# A nanobody against an Actinoplanes subtilisin inhibitor domain-containing protein

Target sequence: MIGLAATLAAVAGAAGPAAADTGDSGPRGAAHSKLTLTYQAKVVHLTCRPAGGDHPRPVQACATLRDIDGNPSRLKPGDAFCMLLYAPVTARVQGTWEGRSVRWQQTYGNSCEMARATGVLFQF

Starting nanobody, numbered sequentially along the chain: QVQLQESGGGLVQPGGSLRLSCAASGDVSLIIQIGWYRQSPGKQRELVATIDVFGNTNHVYSVKGRFTISRENAKNAWYLQMNSLKPEDTGVYYCHAGLWTGKQSWGQGTQVTVSS

The predicted pose of the binder on its target:
Amino acid sequence: MIGLAATLAAVAGAAGPAAADTGDSGPRGAAHSKLTLTYQAKVVHLTCRPAGGDHPRPVQACATLRDIDGNPSRLKPGDAFCMLLYAPVTARVQGTWEGRSVRWQQTYGNSCEMARATGVLFQF
Amino acid sequence: QVQLQESGGGLVQPGGSLRLSCAASGDVSLIIQIGWYRQSPGKQRELVATIDVFGNTNHVYSVKGRFTISRENAKNAWYLQMNSLKPEDTGVYYCHAGLWTGKQSWGQGTQVTVSS
């Protein structure tokens, strides 16, 4: 009555879709930058070109990094008013910026000083 | 500019509690840090507690464990909960805002008196 054995050939692995289209700088490739930003127990993942990840403002964060050529050691404090209260905090950036490895951390005297030095990067 | 208005001061017995409020208006997105200061008669204005844009708080030693600074996220308002009040806590309490522009703003102050 009913009885056909189904035979299926082995499935060769198929390549998934290529990485999302990125900005043009000669040969096309995947996201140009992937960074992990850490402040105390908070962790966000940021991509640039294209801007993305779970940072709340990835476009602005990428613009900040672009202005300093992906080198957080070039961050300079702005003019914000911070009280002289010692309560140290540490910010970290790890990953790759346009193919270059990034490993940076900085301890600030308090989180107000961190905010005025790092701007949008650590506003998560 | 940012304007600050304190409320909640008054007369209270030793061991009692008060909650001070600071309401902000104007360009409140300019605020990077809020502080409470106090000034006792014949003394300089002194810091009591701070809360910053990340929500981190700091309290001076003399009030640690008794006072708590906090923010109500749905409002432009900050609080100082003051418990176990002592006569030495008597003074005018001021709300202070540090701004991203490098400027600062002060409230008018609210009187706290701890007396039998």

All structures and binding effects here are computed estimates that experiments would have to confirm.

## The CDR2 and CDR3 contacts

Trial 1 combined N56->G and L99->I, after which the nanobody was predicted to bind far less tightly than the starting design, the first reference. N56 had hydrogen-bonded to target Y39, and L99 had paired backbones with target F81. Glycine has no side-chain amide and isoleucine can constrain a backbone, but no reliable pose emerged to show which mattered.

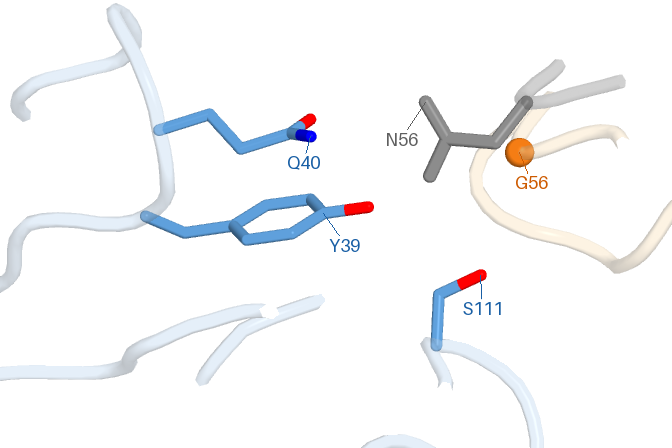
N56->G near target Y39 and S111, with the old side chain gray, the new orange and target residues blue. The close-ups each come from a single predicted structure, whose polar contacts are dashed; the text goes by what most predictions agree on, which may be fewer bonds.

Given D52->W and F54->Y in trial 2, the model expected diminished binding. In CDR2, D52 had hydrogen-bonded to target S111, while F54 lay against target Y39, M114, A115, F122 and Q123. The variant's placement was uncertain; the added bulk may have crowded this patch.

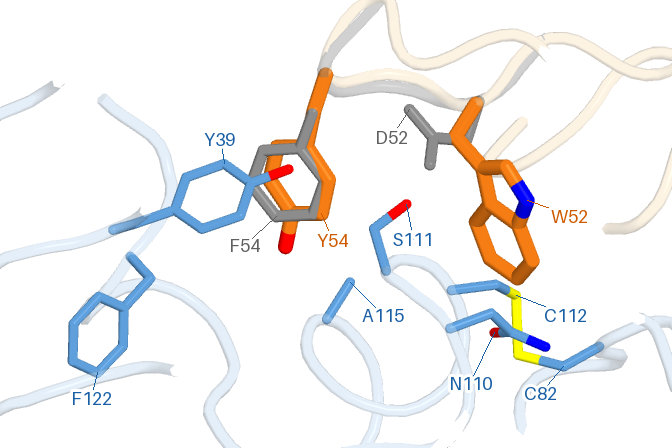
F54->Y and D52->W overlaid on the earlier pose, near target Y39, S111 and F122.

In trial 3, Q33->L, G98->F and L99->V greatly weakened predicted binding and left the pose unresolved. Leucine could not reproduce the hydrogen bond from Q33 in CDR1 to the target M83 backbone. In CDR3, G98 had only grazed target F81 and may have lacked room for a ring.

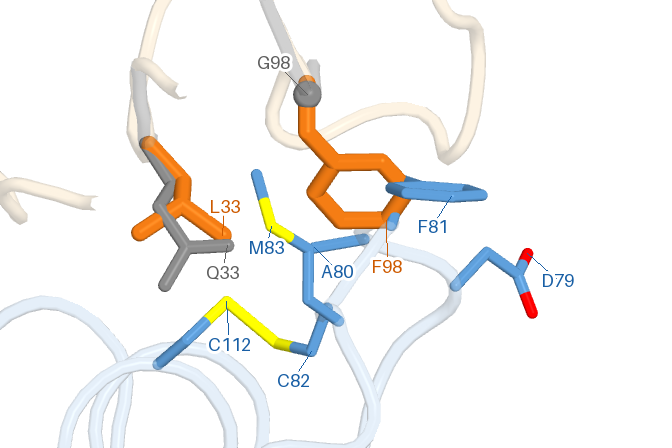
Q33->L and G98->F overlaid on the earlier pose, near target F81 and M83.

The computed call for D52->E and G102->M in trial 4 was a large loss, with no dependable pose. Glutamate kept the charge but perhaps overreached target S111. G102 had bonded backbone to backbone with target D79, possibly in a conformation that suited glycine.

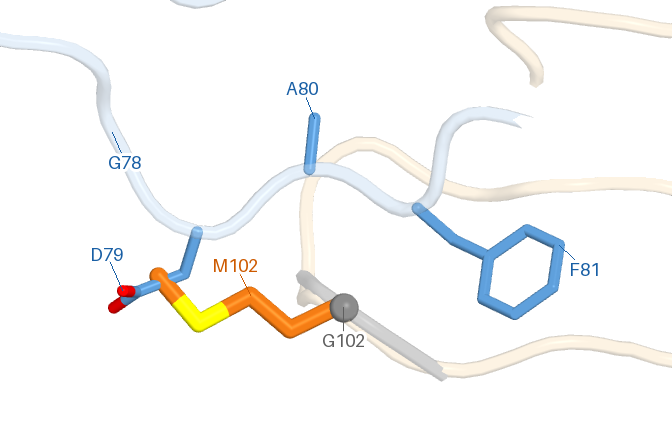
G102->M overlaid on the earlier pose, near target D79 and A80.

When trial 5 introduced F54->V, N56->L and W100->F, modelled binding weakened sharply. The mutations shrank the hydrophobic group at 54, removed the amide that bonded to target Y39, and trimmed the CDR3 ring resting on target A115. Without a trustworthy pose, their effects could not be separated.

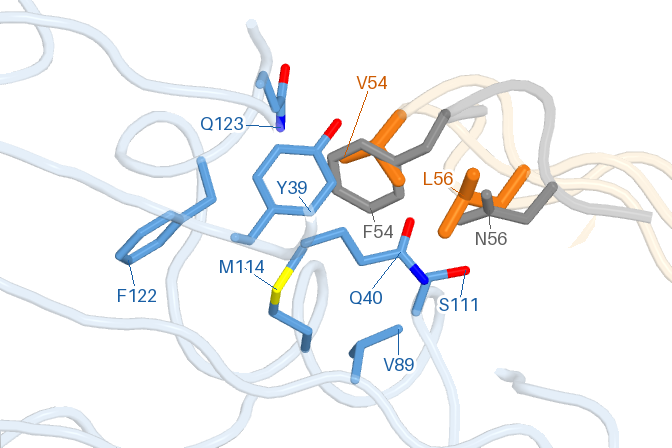
F54->V and N56->L near target Y39, M114 and F122.

Predicted affinity after D52->L, N56->L and G98->K in trial 6 was much reduced. Neither leucine side chain could supply the former hydrogen bonds to target S111 and Y39, and lysine added a charge near target F81. The model could not settle on a placement.

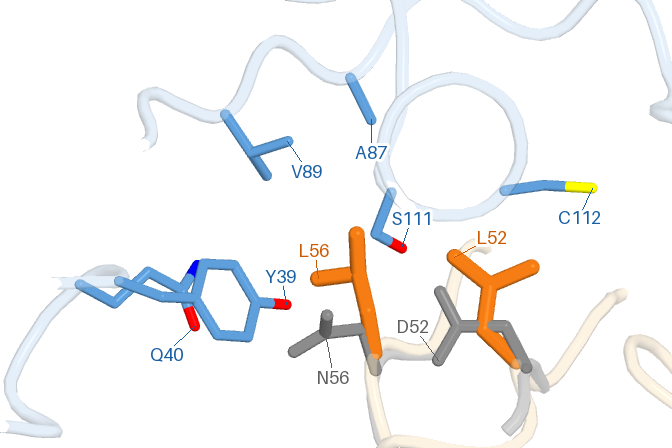
N56->L and D52->L overlaid on the earlier pose, near target Y39 and S111.

## Around target M83 and the helix

Following I34->M and G35->L in trial 7, the nanobody was predicted to bind less tightly. Both CDR1 residues had merely brushed target M83, so their contacts explained little. The pose became uncertain, perhaps because the mutations disturbed the nanobody's own packing.

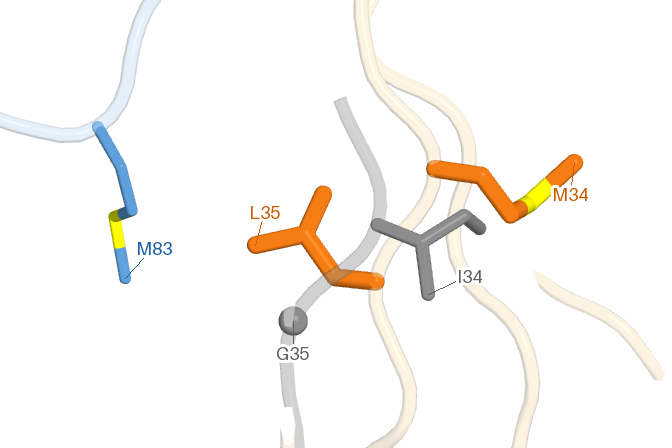
G35->L and I34->M near target M83.

Given F54->L and N58->Y in trial 8, the model expected greatly improved binding, and this became the reference. L54 kept target Y39, A115 and Q123, gave up M114 and F122, and picked up S111. Y58 lay against target L85, as asparagine had. Binder D52 gained a hydrogen bond to the target C112 backbone and I32 reached target R116, although T50 left target M83. The pair may have seated CDR2 more closely against the target helix.

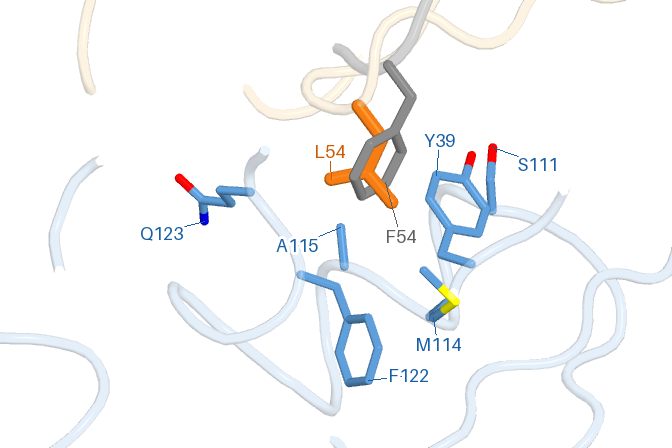
F54->L near target Y39, S111, A115 and Q123.

In trial 9, Q33->V, W100->A and Q104->L weakened predicted binding severely, leaving no credible pose. Valine could not make the Q33 bond to target M83, alanine stripped away the ring covering target A115 and R116, and leucine altered a contact with target F81.

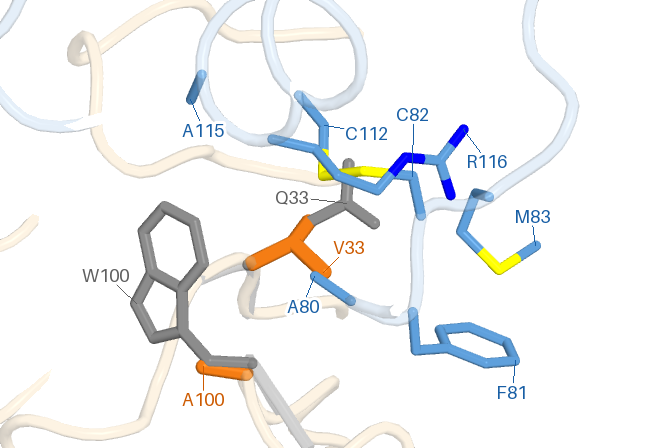
W100->A and Q33->V overlaid on the earlier pose, near target M83, A115 and R116.

The computed call for V28->T, Q33->V and N56->G in trial 10 was a gain, and all three were carried forward. Position 28 had no consistent target contact either way. V33 lost the hydrogen bond to target M83, and G56 lost those to target Y39 and S111. Meanwhile, binder L47 replaced Y37 against target M83, V53 reached target Q123, and L54 regained target M114. Smaller side chains perhaps let the surfaces settle together. Q33->V and N56->G had each appeared in a losing combination, a reminder that a group's result cannot be assigned to each member.

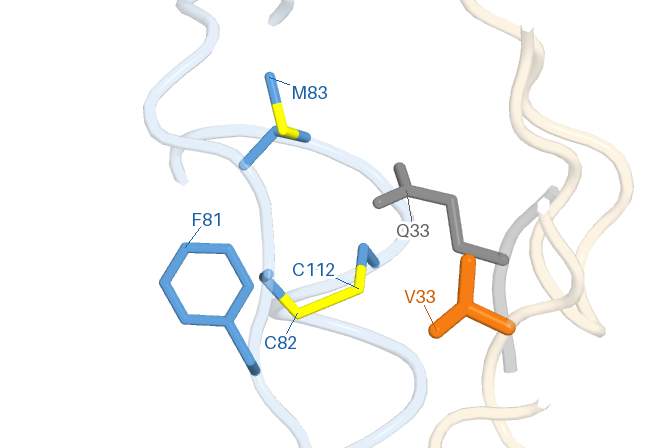
Q33->V near target F81, M83 and C112.

## CDR2 against target Y39, S111 and Q123

With D52->K, L54->E and Y58->I in trial 11, modelled binding fell steeply and the placement became unreliable. Lysine replaced the hydrogen-bond acceptor facing target S111 and C112, glutamate put a charge into a largely nonpolar patch, and isoleucine replaced the ring on target L85. Either new charge could have been costly to bury.

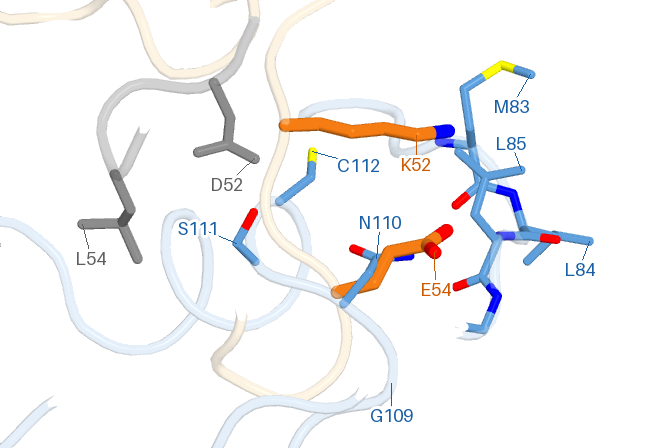
L54->E and D52->K overlaid on the earlier pose, near target L85, S111 and C112.

Predicted affinity after V53->I and L54->F in trial 12 was much reduced. I53 added target A115, while F54 kept most of leucine's partners but lost target Q123. Farther away, binder W100 lost its contacts with target G78 and D79. Extra bulk in CDR2 may have shifted the nanobody enough to loosen CDR3.

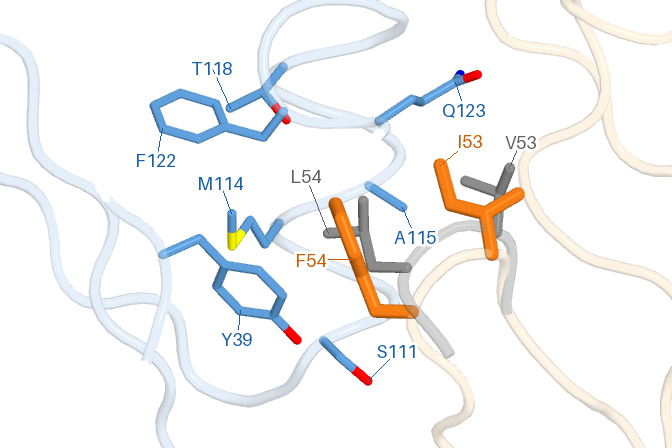
L54->F and V53->I near target Y39, A115 and Q123.

Following T28->V, L54->V and Y58->N in trial 13, the nanobody was predicted to bind far less tightly. V28 made no lasting contact, and N58 still met target L85. V54 no longer reached target F122, and binder I32 lost target A115. Valine may have been too short for the patch, though losing the tyrosine could also have mattered.

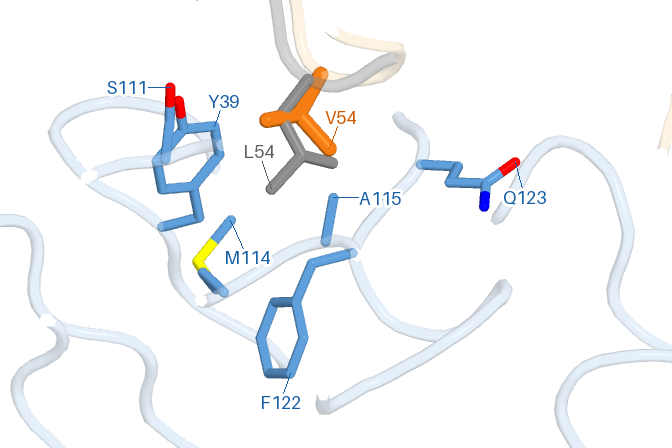
L54->V near target Y39, M114 and F122.

## The target G78–A80 loop and the adjoining helix

Given G56->S and W100->F in trial 14, the model expected diminished binding. S56 only skimmed target S111, like glycine. F100 kept tryptophan's packing on target G78 and R116 and its backbone bond to target D79. These unchanged contacts did not explain the decline.

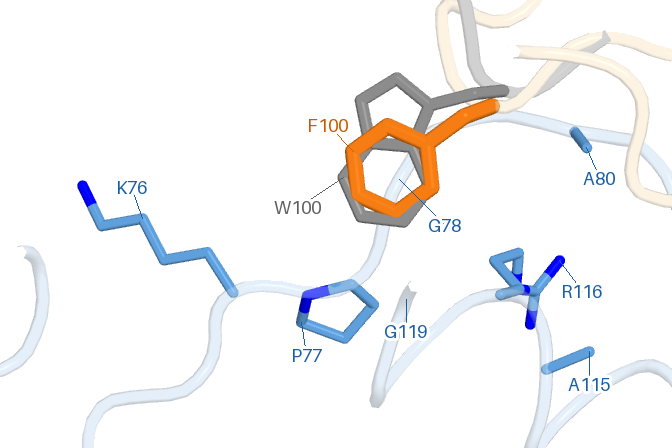
W100->F near target G78 and R116.

In trial 15, D52->S, V53->L and Y58->L left predicted binding about the same, and the reference stayed. S52 kept the hydrogen bond to target S111 but lost the one to C112. L53 still met target Q123, and L58 touched target A87 as well as L85. New packing by binder I32, V33 and L47 may have offset the contacts lost at 52, 54 and 100.

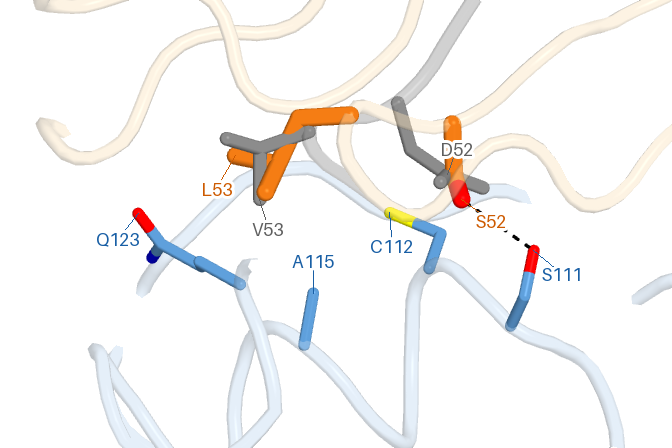
D52->S and V53->L near target S111, C112 and Q123.

The computed call for L99->F, W100->N and T101->Y in trial 16 was a gain, making this the reference. F99, like leucine, only grazed the target loop. N100 kept the packing on target G78 and R116 and hydrogen-bonded to the backbones of target D79, A80 and R116. The backbones of binder Y101 and G102 bonded to target D79, and that of G56 to target S111. A small amide can pair with exposed backbone groups, which plausibly helped, although no variant isolated it.

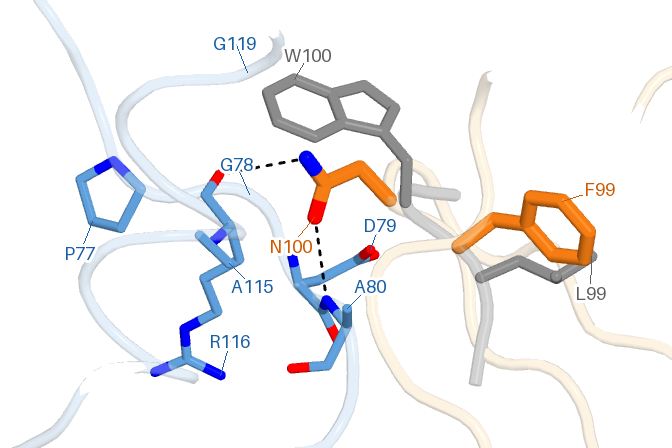
W100->N and L99->F near target D79, A80 and R116.

When trial 17 introduced V33->S, D52->T and N100->V, modelled binding weakened greatly. S33 lost its packing on target C112, and T52 kept the bond to target S111 but not to C112. V100 retained backbone bonds to target D79 and A80 but lost target G78 and the bond to R116. Binder G56, Y101 and G102 lost their hydrogen bonds too, suggesting that both loops had loosened despite new L54 contacts.

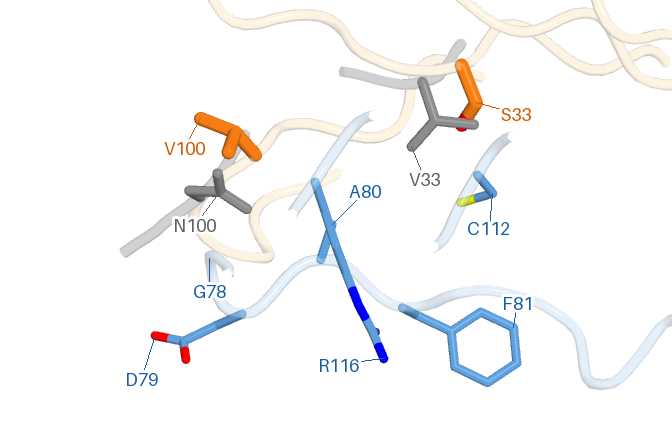
N100->V and V33->S near target D79, C112 and R116.

## The whole interface

The best design came from trial 16, with a confidently modelled interface and far better predicted binding than the start. It carried V28->T, Q33->V, F54->L, N56->G, N58->Y, L99->F, W100->N and T101->Y.

Final sequence: QVQLQESGGGLVQPGGSLRLSCAASGDTSLIIVIGWYRQSPGKQRELVATIDVLGGTYHVYSVKGRFTISRENAKNAWYLQMNSLKPEDTGVYYCHAGFNYGKQSWGQGTQVTVSS

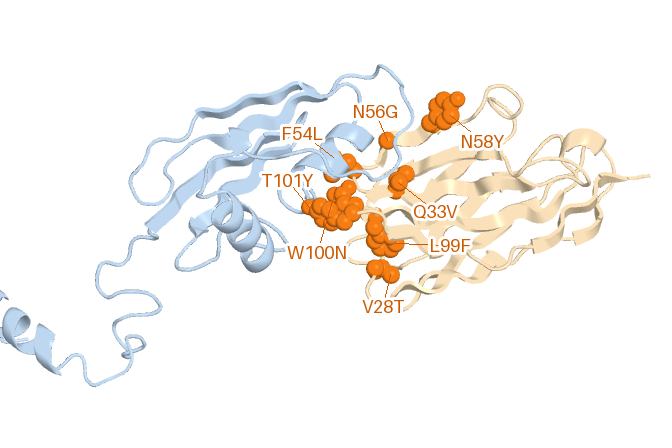
The final complex, with the target pale blue, the binder pale orange and mutated side chains as orange spheres.

The predictions favored a binder holding both the target's S111–R116 helix and its G78–A80 loop, though every preference came from combined mutations. At the helix, they favored a short polar residue at binder 52, with aspartate bonding to both target S111 and C112. Leucine at 54 suited the patch around target Y39, M114 and A115, flanked by V53 on target Q123 and glycine at 56. At the loop, they favored asparagine at 100, with the backbones of 101 and 102 bonding to target D79. Nonpolar packing completed the interface: I32 on target A80, A115 and R116, V33 on target C112, and L47 and Y58 on target M83.

The predictions argued against combinations with long or bulky side chains at 52, a charge or a size other than leucine's at 54, or large replacements for the glycines at 35, 98 and 102.